The target is a PqqD family protein from Cyanophyceae.

Target sequence: MTALQTLTVADDGFGFDTSTGETYTLNSCGHLVLQQLQQGKNRTQIALLLSEQFGIAQSSTERDVSDFMQQLEMLGFIQSNLAGVKR

Starting binder sequence: MSMREKIREIIKKLIEILKRLREEEGYLEEDEERYLRRAEKSLYILENGFAELVRRAEEANPNPPFWIVKLN

A model of the two together, with the target as the first chain:
Amino acid sequence: MTALQTLTVADDGFGFDTSTGETYTLNSCGHLVLQQLQQGKNRTQIALLLSEQFGIAQSSTERDVSDFMQQLEMLGFIQSNLAGVKR
Amino acid sequence: MSMREKIREIIKKLIEILKRLREEEGYLEEDEERYLRRAEKSLYILENGFAELVRRAEEANPNPPFWIVKLN
Repeated sequence: MTALQTLTVADDGFGFDTSTGETYTLNSCGHLVLQQLQQGKNRTQIALLLSEQFGIAQSSTERDVSDFMQQLEMLGFIQSNLAGVKR
Repeated sequence: MSMREKIREIIKKLIEILKRLREEEGYLEEDEERYLRRAEKSLYILENGFAELVRRAEEANPNPPFWIVKLN
């Protein structure tokens, strides 16, 4: 089980990481992205979903998803190569 | 059972396991004490003050569309 899978989030944004005992909160859109990542979706698939659901350009949603994945990486939930950050 | 209630039961069970281990062994390792302290804080936050901590997180993150914030 990856570190991402040890984070459980309730509908009100209350998150608990069973591996560390720590508590988090996410906004509703962050929770949606987390659920897609936990289902094995990649950054591009999630960005497309958000683009279609909210009517936002996919280039914008790809940037937003990448930024969120960097937040997850900084917290230790995903590895840097999965966050998709390349310069 | 709601996911919130499931999380509450998980935290309670983990606290019970660690407290029983401490009673049986007479001590906990440093990482186990740290986890127990975190889990007790997590249960406290679940029962008290979560809404205020969410409000503070929203104030600290006014513009990004997606965010996650550590509370304890």

All structures and effects described here came from computational prediction, not measurement, and real binding may differ.

## Variant 1: K13E + W67Y

With K13E + W67Y, predicted affinity showed no real departure from the starting design, which remained the running best. Position 13, in the binder's first helix, had no steady contact with the target under either charge. In the loop near the binder's C-terminus, tyrosine lay against target T25, L26 and N27 just as tryptophan had, and kept the backbone hydrogen bonds to N27. A smaller aromatic ring seemed to be enough here.

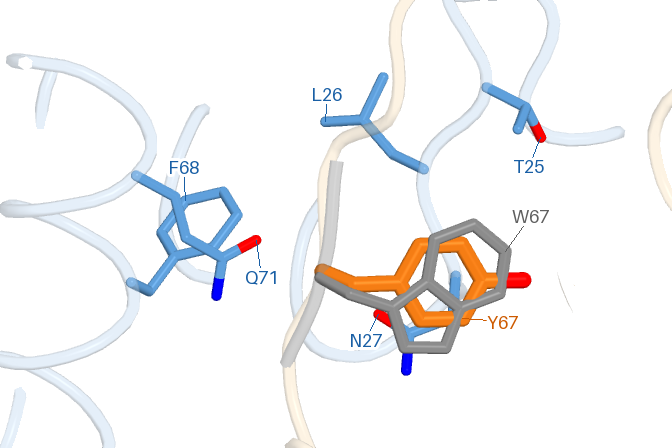
W67Y beside target T25, L26 and N27, with the old side chain in gray, the new one in orange and target residues in blue. In every panel, a dashed line is a polar contact in that particular model; the description keeps to bonds found in a majority of the models.

## Variant 2: V69P

The binder was altered by V69P, and its predicted grip on the target loosened. Position 69 lies in the binder's short strand, which pairs with the target backbone at T25. Proline kept that hydrogen bond and even leaned against T25, but nearby W67 lost its contact with target L26 and a hydrogen bond to N27. The rigid ring may have distorted the strand, at a cost that new contacts elsewhere did not repay.

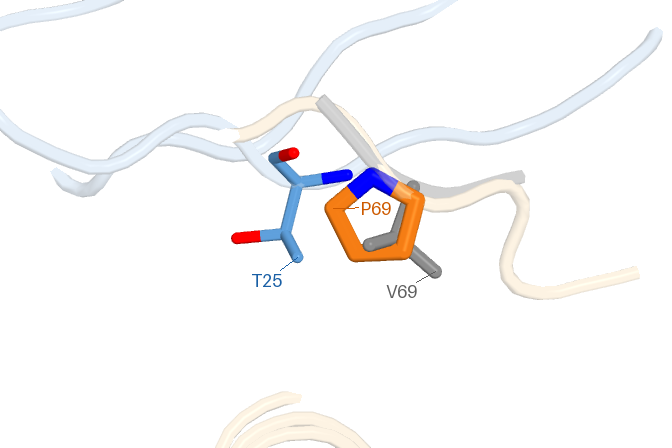
V69P next to target T25.

## Variant 3: I11T + N72G

The I11T + N72G change hurt predicted binding badly. I11, in the first helix, had rested on target F16, while the terminal N72 had touched target E22 and hydrogen-bonded to the backbone of T23. The variant could not be placed reliably on the target, so its new contacts are unknown. Threonine is a more polar partner for a phenyl ring and glycine has no side chain to offer, so either could have contributed.

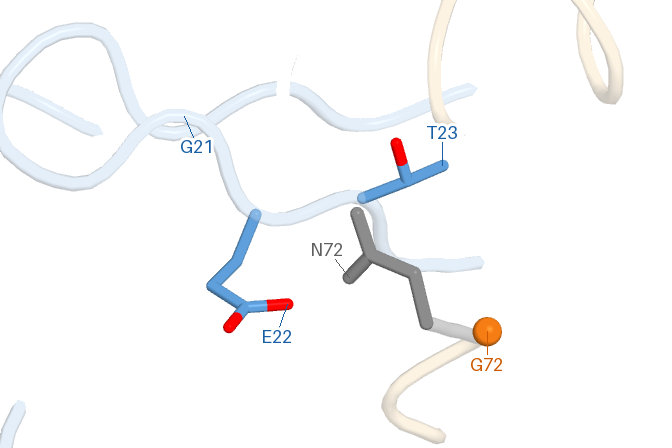
N72G with target G21, E22 and T23.

## Variant 4: R38Q + L71S

The predicted outcome of R38Q + L71S was a loss of binding. In the second helix, R38 had formed a salt bridge with target E22 and a hydrogen bond to the backbone of T20, and neutral glutamine made neither. L71 had covered target T23, Y24 and T25. Serine kept the backbone pairing with T23 and hydrogen-bonded to T25, but no longer reached Y24, and the neighboring N72 came away from the target. Both the lost charge and the lost bulk are plausible causes.

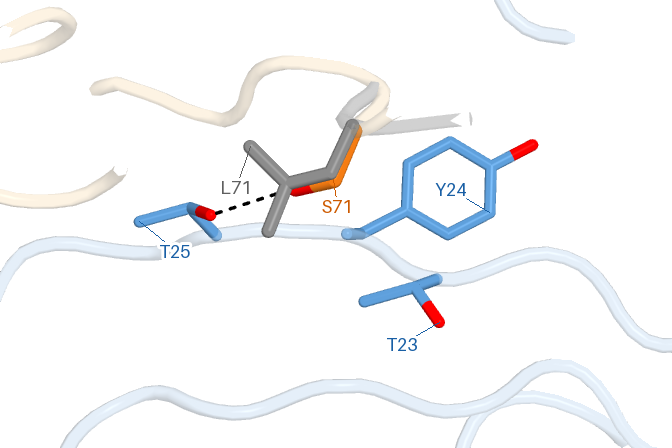
L71S with target T23, Y24 and T25.

## Variant 5: I11V + L71I

For I11V + L71I, predicted affinity declined from the running best. Valine still met target F16, and isoleucine still covered T23 through T25, although binder V54 lost touch with target T25. The contacts explain little here, though these hydrophobic sites may be sensitive to exact size and branching.

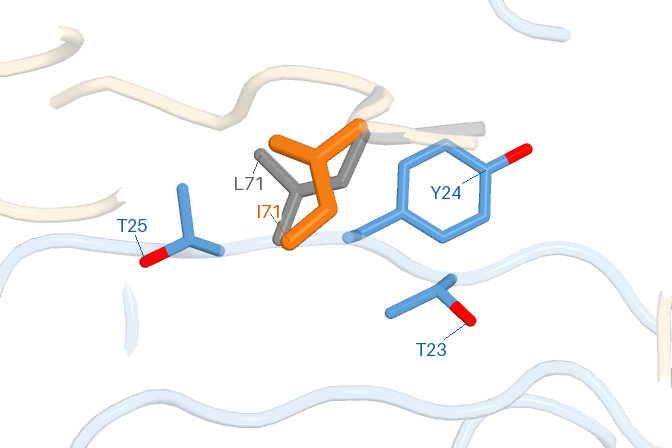
L71I against target T23, Y24 and T25.

## Variant 6: E25K

E25K tightened the binder's modelled grip, and this variant became the running best. Position 25, in the first helix, made no steady target contact before or after, so the contacts do not explain the gain. One possibility is electrostatic: the mutation interrupts a run of glutamates on the binder and makes it less negative toward a target face that carries D12, E22 and D64.

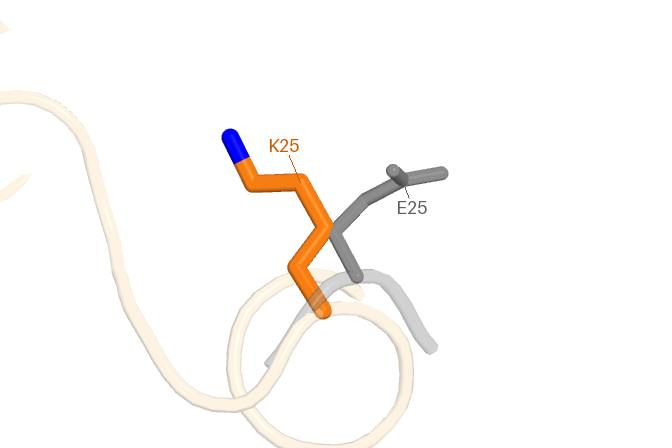
E25K, with no target residue near enough to be drawn.

## Variant 7: L46P + F66P

L46P + F66P hurt predicted binding severely. Binder F66 had filled a largely hydrophobic pocket lined by target C29, V33, L50, D64, V65 and F68, whereas proline only grazed N27 and Q71. L46, in the second helix, had rested on target F14, and proline lost that contact too. An emptied pocket and a helix disturbed by proline could each account for the drop.

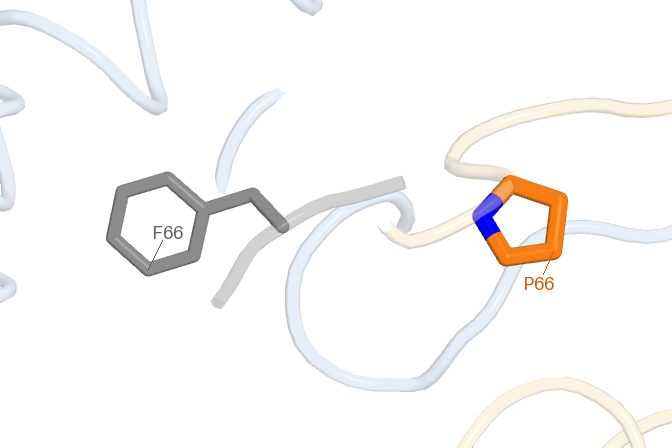
F66P, with the old binder laid onto the new pose and no target residue near enough to be drawn.

## Variant 8: L14F + L71I

The computed result of L14F + L71I was a large loss of binding. In the first helix, L14 had touched only target F16, but phenylalanine also spread across T18 through G21. Meanwhile binder I7 lost F16, M3 lost target T8, and Y35 lost its hydrogen bond to target T18. This suggests that the ring crowded its neighbors out of position. Isoleucine at 71 again kept leucine's contacts, but it has now appeared in two weaker variants and cannot be cleared.

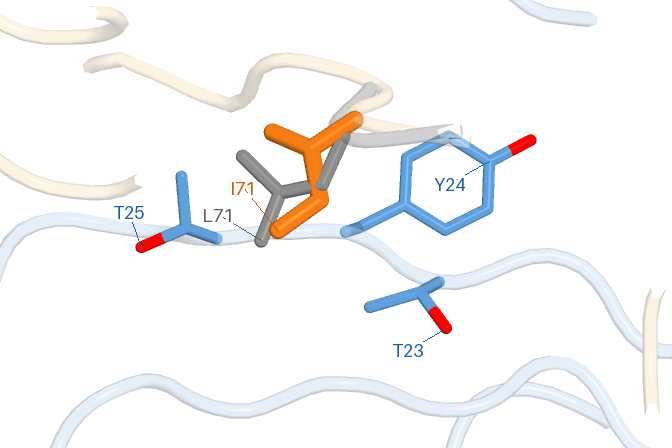
L71I alongside target T23, Y24 and T25.

## Variant 9: R38K + V54S

With R38K + V54S, predicted affinity improved, and both mutations joined E25K in the running best. Lysine gave up arginine's hydrogen bond to target T20 but, unlike the earlier glutamine, kept the salt bridge with E22. In the third helix, serine replaced valine's nonpolar contact with a hydrogen bond to target T25, whose hydroxyl makes it a natural partner. Binder F50 also gained a contact with target G13. The new hydrogen bond is an appealing explanation, but neither mutation was tested alone.

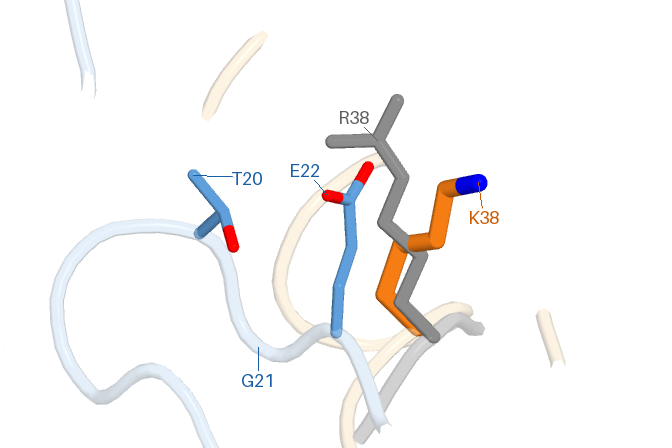
R38K near target T20, G21 and E22.

## Variant 10: F66P + W67Y

The binder was altered by F66P + W67Y, and its predicted hold became far weaker. This time proline stayed at the pocket, touching target C29, V33, D64 and F68, but it fell short of L50 and V65. Tyrosine kept the hydrogen bonds to target N27 while losing T25 and L26. Since W67Y had been tolerated earlier, proline is the likelier culprit, probably by underfilling the pocket and reshaping the loop.

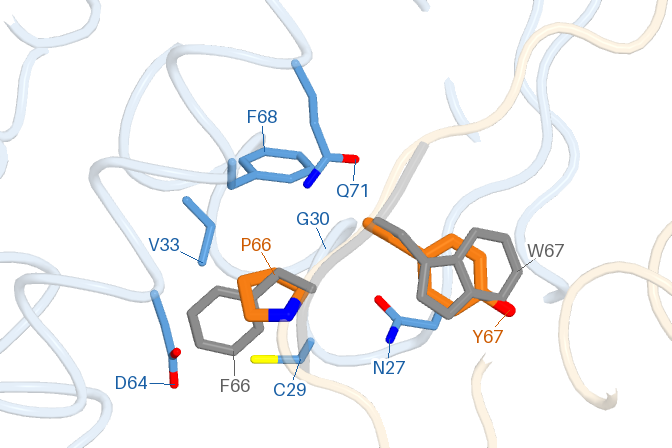
F66P + W67Y with target N27, C29, V33, D64 and F68.

## Variant 11: I45K

The I45K change did heavy damage to predicted binding. Both side chains touched target T23 from the second helix, but with lysine, binder K70 lost its salt bridge to target E22, N72 lost contact with E22, and R4 left target A10. A charge in this apparently sheltered spot may have unsettled the binder's tail.

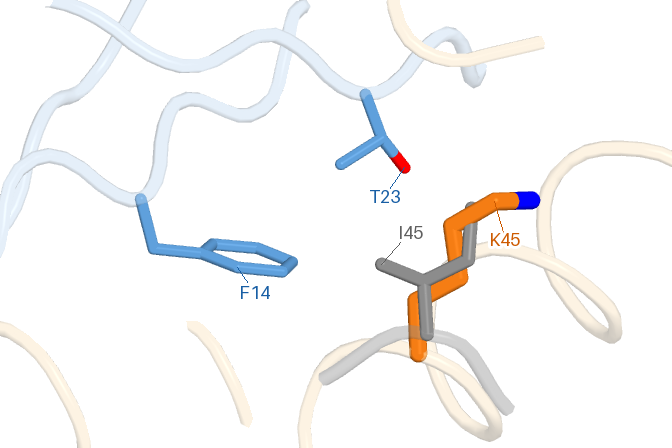
I45K beside target F14 and T23.

## Variant 12: L46A

The predicted outcome of L46A was no real change in binding, and the running best stayed as it was. Alanine still touched target F14, so leucine's extra bulk seemed dispensable. Alanine also suits a helix, which hints that any harm from the earlier L46P came through the backbone.

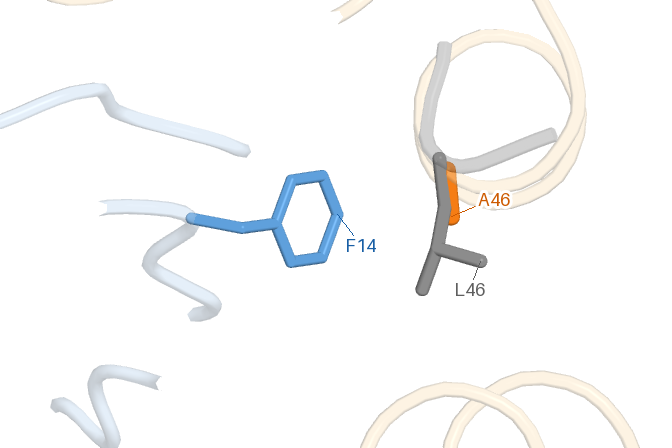
L46A facing target F14.

## Variant 13: S42A + N72R

For S42A + N72R, predicted affinity fell far below the running best. From the second helix, S42 had hydrogen-bonded to target T23 and the backbone of G21. Alanine, lacking the hydroxyl, kept only the contact with target F16. Arginine at 72 found no steady partner, despite target E22 being nearby, and binder K70 lost its salt bridge to E22. Polar links along this target strand thus went missing at both positions.

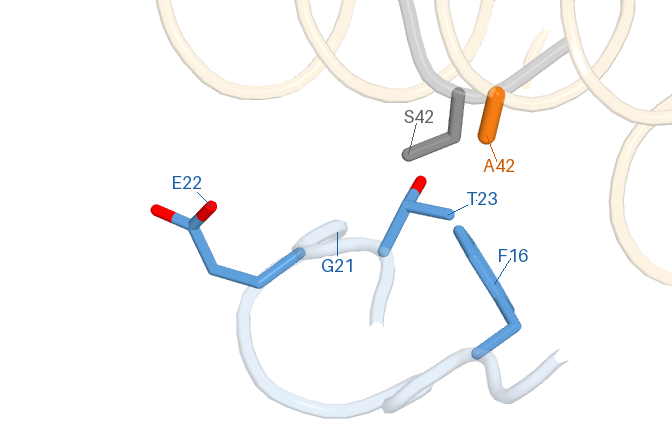
S42A with target F16, G21, E22 and T23.

## Variant 14: I68T

I68T greatly loosened the modelled grip. From the binder's strand, I68 had nestled among target Y24, L26, F68, L72 and L75. Threonine gained a hydrogen bond to the backbone of target T25 but lost Y24, L72 and L75, while binder F66 and W67 each gave up a backbone hydrogen bond. A smaller, polar side chain appears to be a poor match for this hydrophobic hollow, even when its hydroxyl finds a partner.

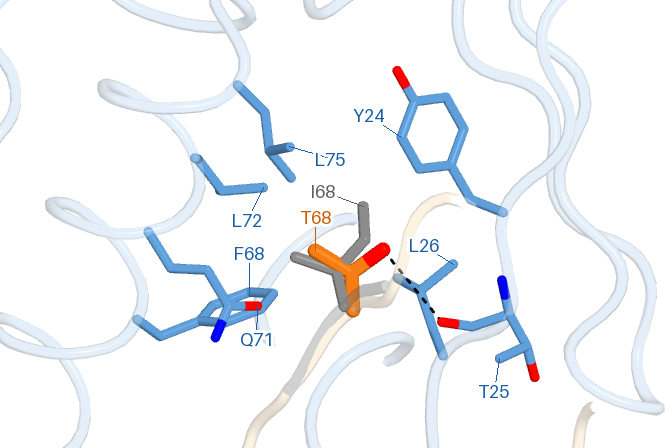
I68T among target Y24, T25, L26, F68, L72 and L75.

## Variant 15: R4K + N72R

The R4K + N72R change hurt predicted binding. Lysine, near the start of the first helix, preserved the salt bridge with target D12 but lost arginine's contact with F14. R72 again failed to engage, and the salt bridge from binder K70 to target E22 again disappeared, which points to N72R as a liability. The drop was smaller than with S42A + N72R, suggesting that the serine's hydroxyl had mattered too.

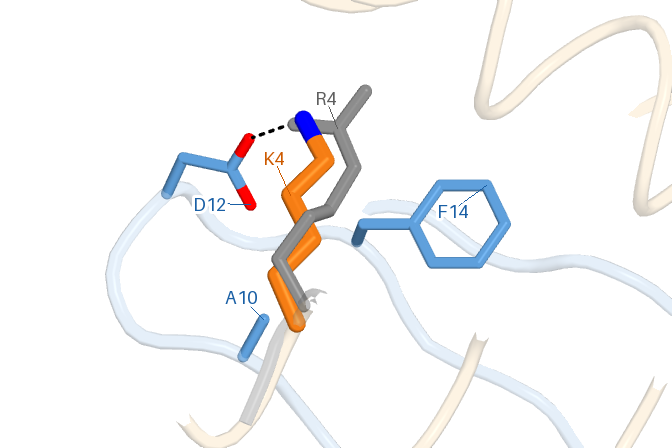
R4K near target A10, D12 and F14.

## Variant 16: I7Q

The computed result of I7Q was essentially unchanged binding, so it was not carried forward. In the first helix, I7 had lain across target T8, V9, A10, F14 and F16. Glutamine kept the contact with F14 and hydrogen-bonded to T8 and the backbone of F14. With target backbone within reach, polar bonds seemed to make up for the lost hydrophobic contact.

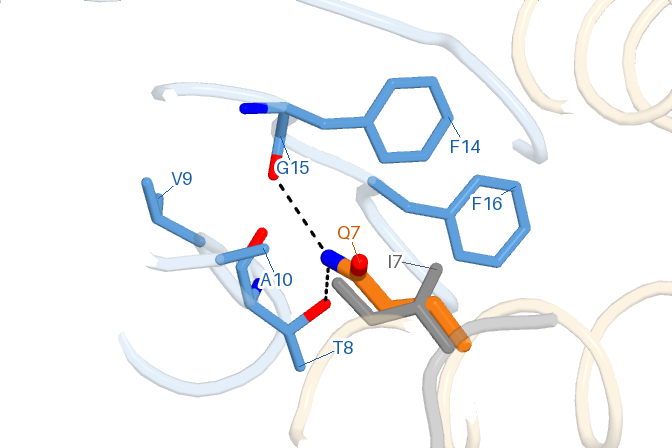
I7Q with target T8, V9, A10, F14 and F16.

## Variant 17: I45L + F66Y

With I45L + F66Y, predicted affinity declined. Leucine still touched target T23 and tyrosine met the same pocket residues as phenylalanine, so the contacts give no clear reason. Burying a hydroxyl in that pocket may be costly, or position 45 may prefer isoleucine's shape.

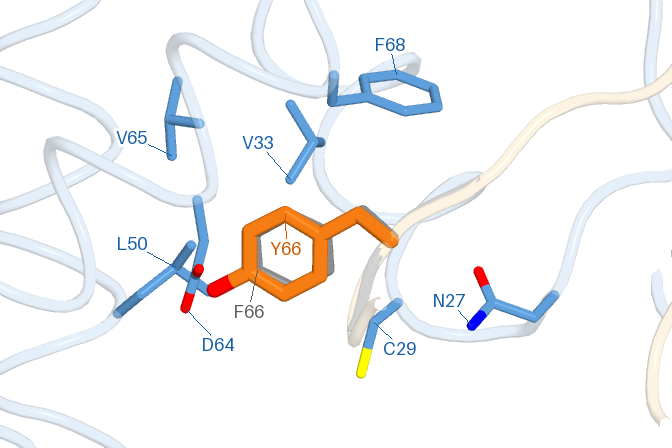
F66Y among target C29, V33, L50, D64, V65 and F68.

## Variant 18: Y35Q + P64S

The binder was altered by Y35Q + P64S, and its predicted grip tightened, making this the running best. In the second helix, Y35 had lain along target T18 through G21, hydrogen-bonding to the backbone of T18. The slimmer glutamine bonded to the backbones of both T18 and S19. New contacts also linked binder I10 to target F16, L14 to target T18, and the backbone of A39 to target G21, as though the helices had settled closer. Loop position 64 only brushed target N27 as either residue, though serine may have helped by freeing the backbone.

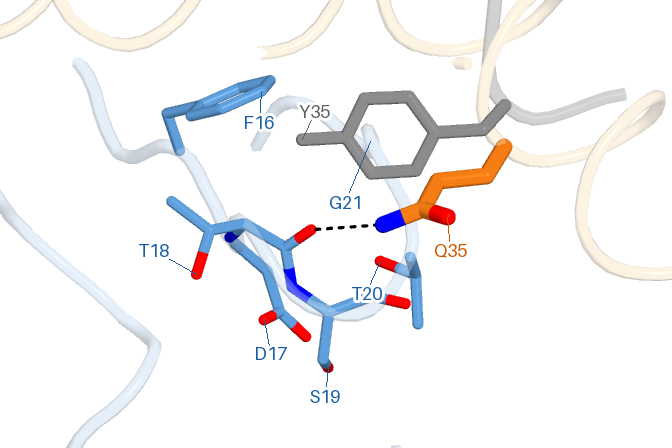
Y35Q beside target T18, S19, T20 and G21.

## Variant 19: V69A

The V69A change was neutral for predicted binding and was not kept. Alanine preserved the backbone hydrogen bond with target T25, which was valine's only contact. Together with V69P, this suggests that backbone geometry matters more here than side-chain size.

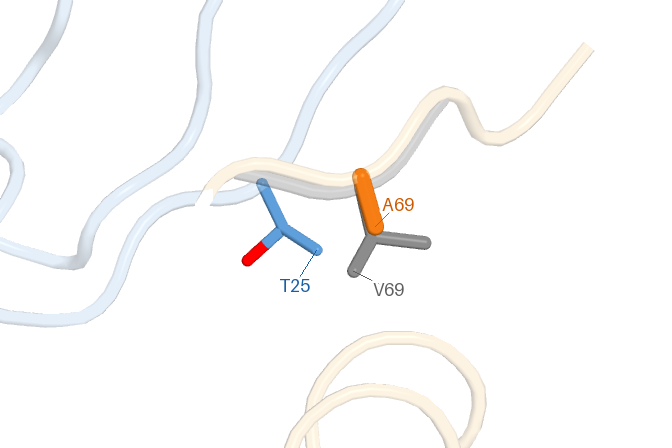
V69A next to target T25.

## What the target wants

The best design overall was variant 18, carrying E25K + Y35Q + R38K + V54S + P64S, and it was predicted to bind far better than the start.

Final binder sequence: MSMREKIREIIKKLIEILKRLREEKGYLEEDEERQLRKAEKSLYILENGFAELSRRAEEANPNSPFWIVKLN

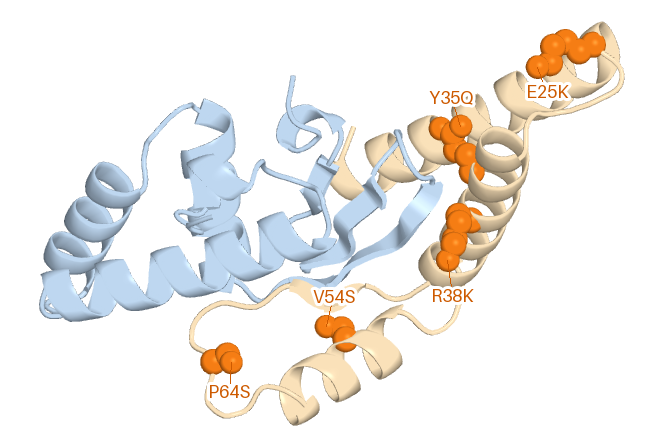
The final complex, with the target in pale blue, the binder in pale orange and side chains that differ from the start as orange spheres.

The predictions favor a binder anchored by its C-terminal segment. Phenylalanine at 66 fills the pocket around target V33, L50 and F68, and isoleucine at 68 fills the hollow around target Y24, L72 and L75. Backbone hydrogen bonds from binder positions 67, 69 and 71 run along target N27, T25 and T23. Position 67 accepted tyrosine and 69 accepted alanine, while leucine at 71 and asparagine at 72 were never improved upon.

On the helices, the predictions favor aliphatic side chains at 11, 14 and 45, facing target F16 and T23, and positive charges at 4 and 38, near target D12 and E22. They also favor hydrogen-bonding side chains at 35, 42 and 54, with glutamine reaching the target's T18 loop and serines meeting target T23 and T25, though that evidence came from paired mutations. Positions 7 and 46 were more forgiving, and lysine beat glutamate at 25 without touching the target.

The clearest things to avoid, by these predictions, are a charge at 45, a small polar residue at 68 and proline at 69. Proline at 46 or 66, tyrosine at 66, phenylalanine at 14 and arginine at 72 are also suspect, having appeared only in pairs predicted to bind more weakly.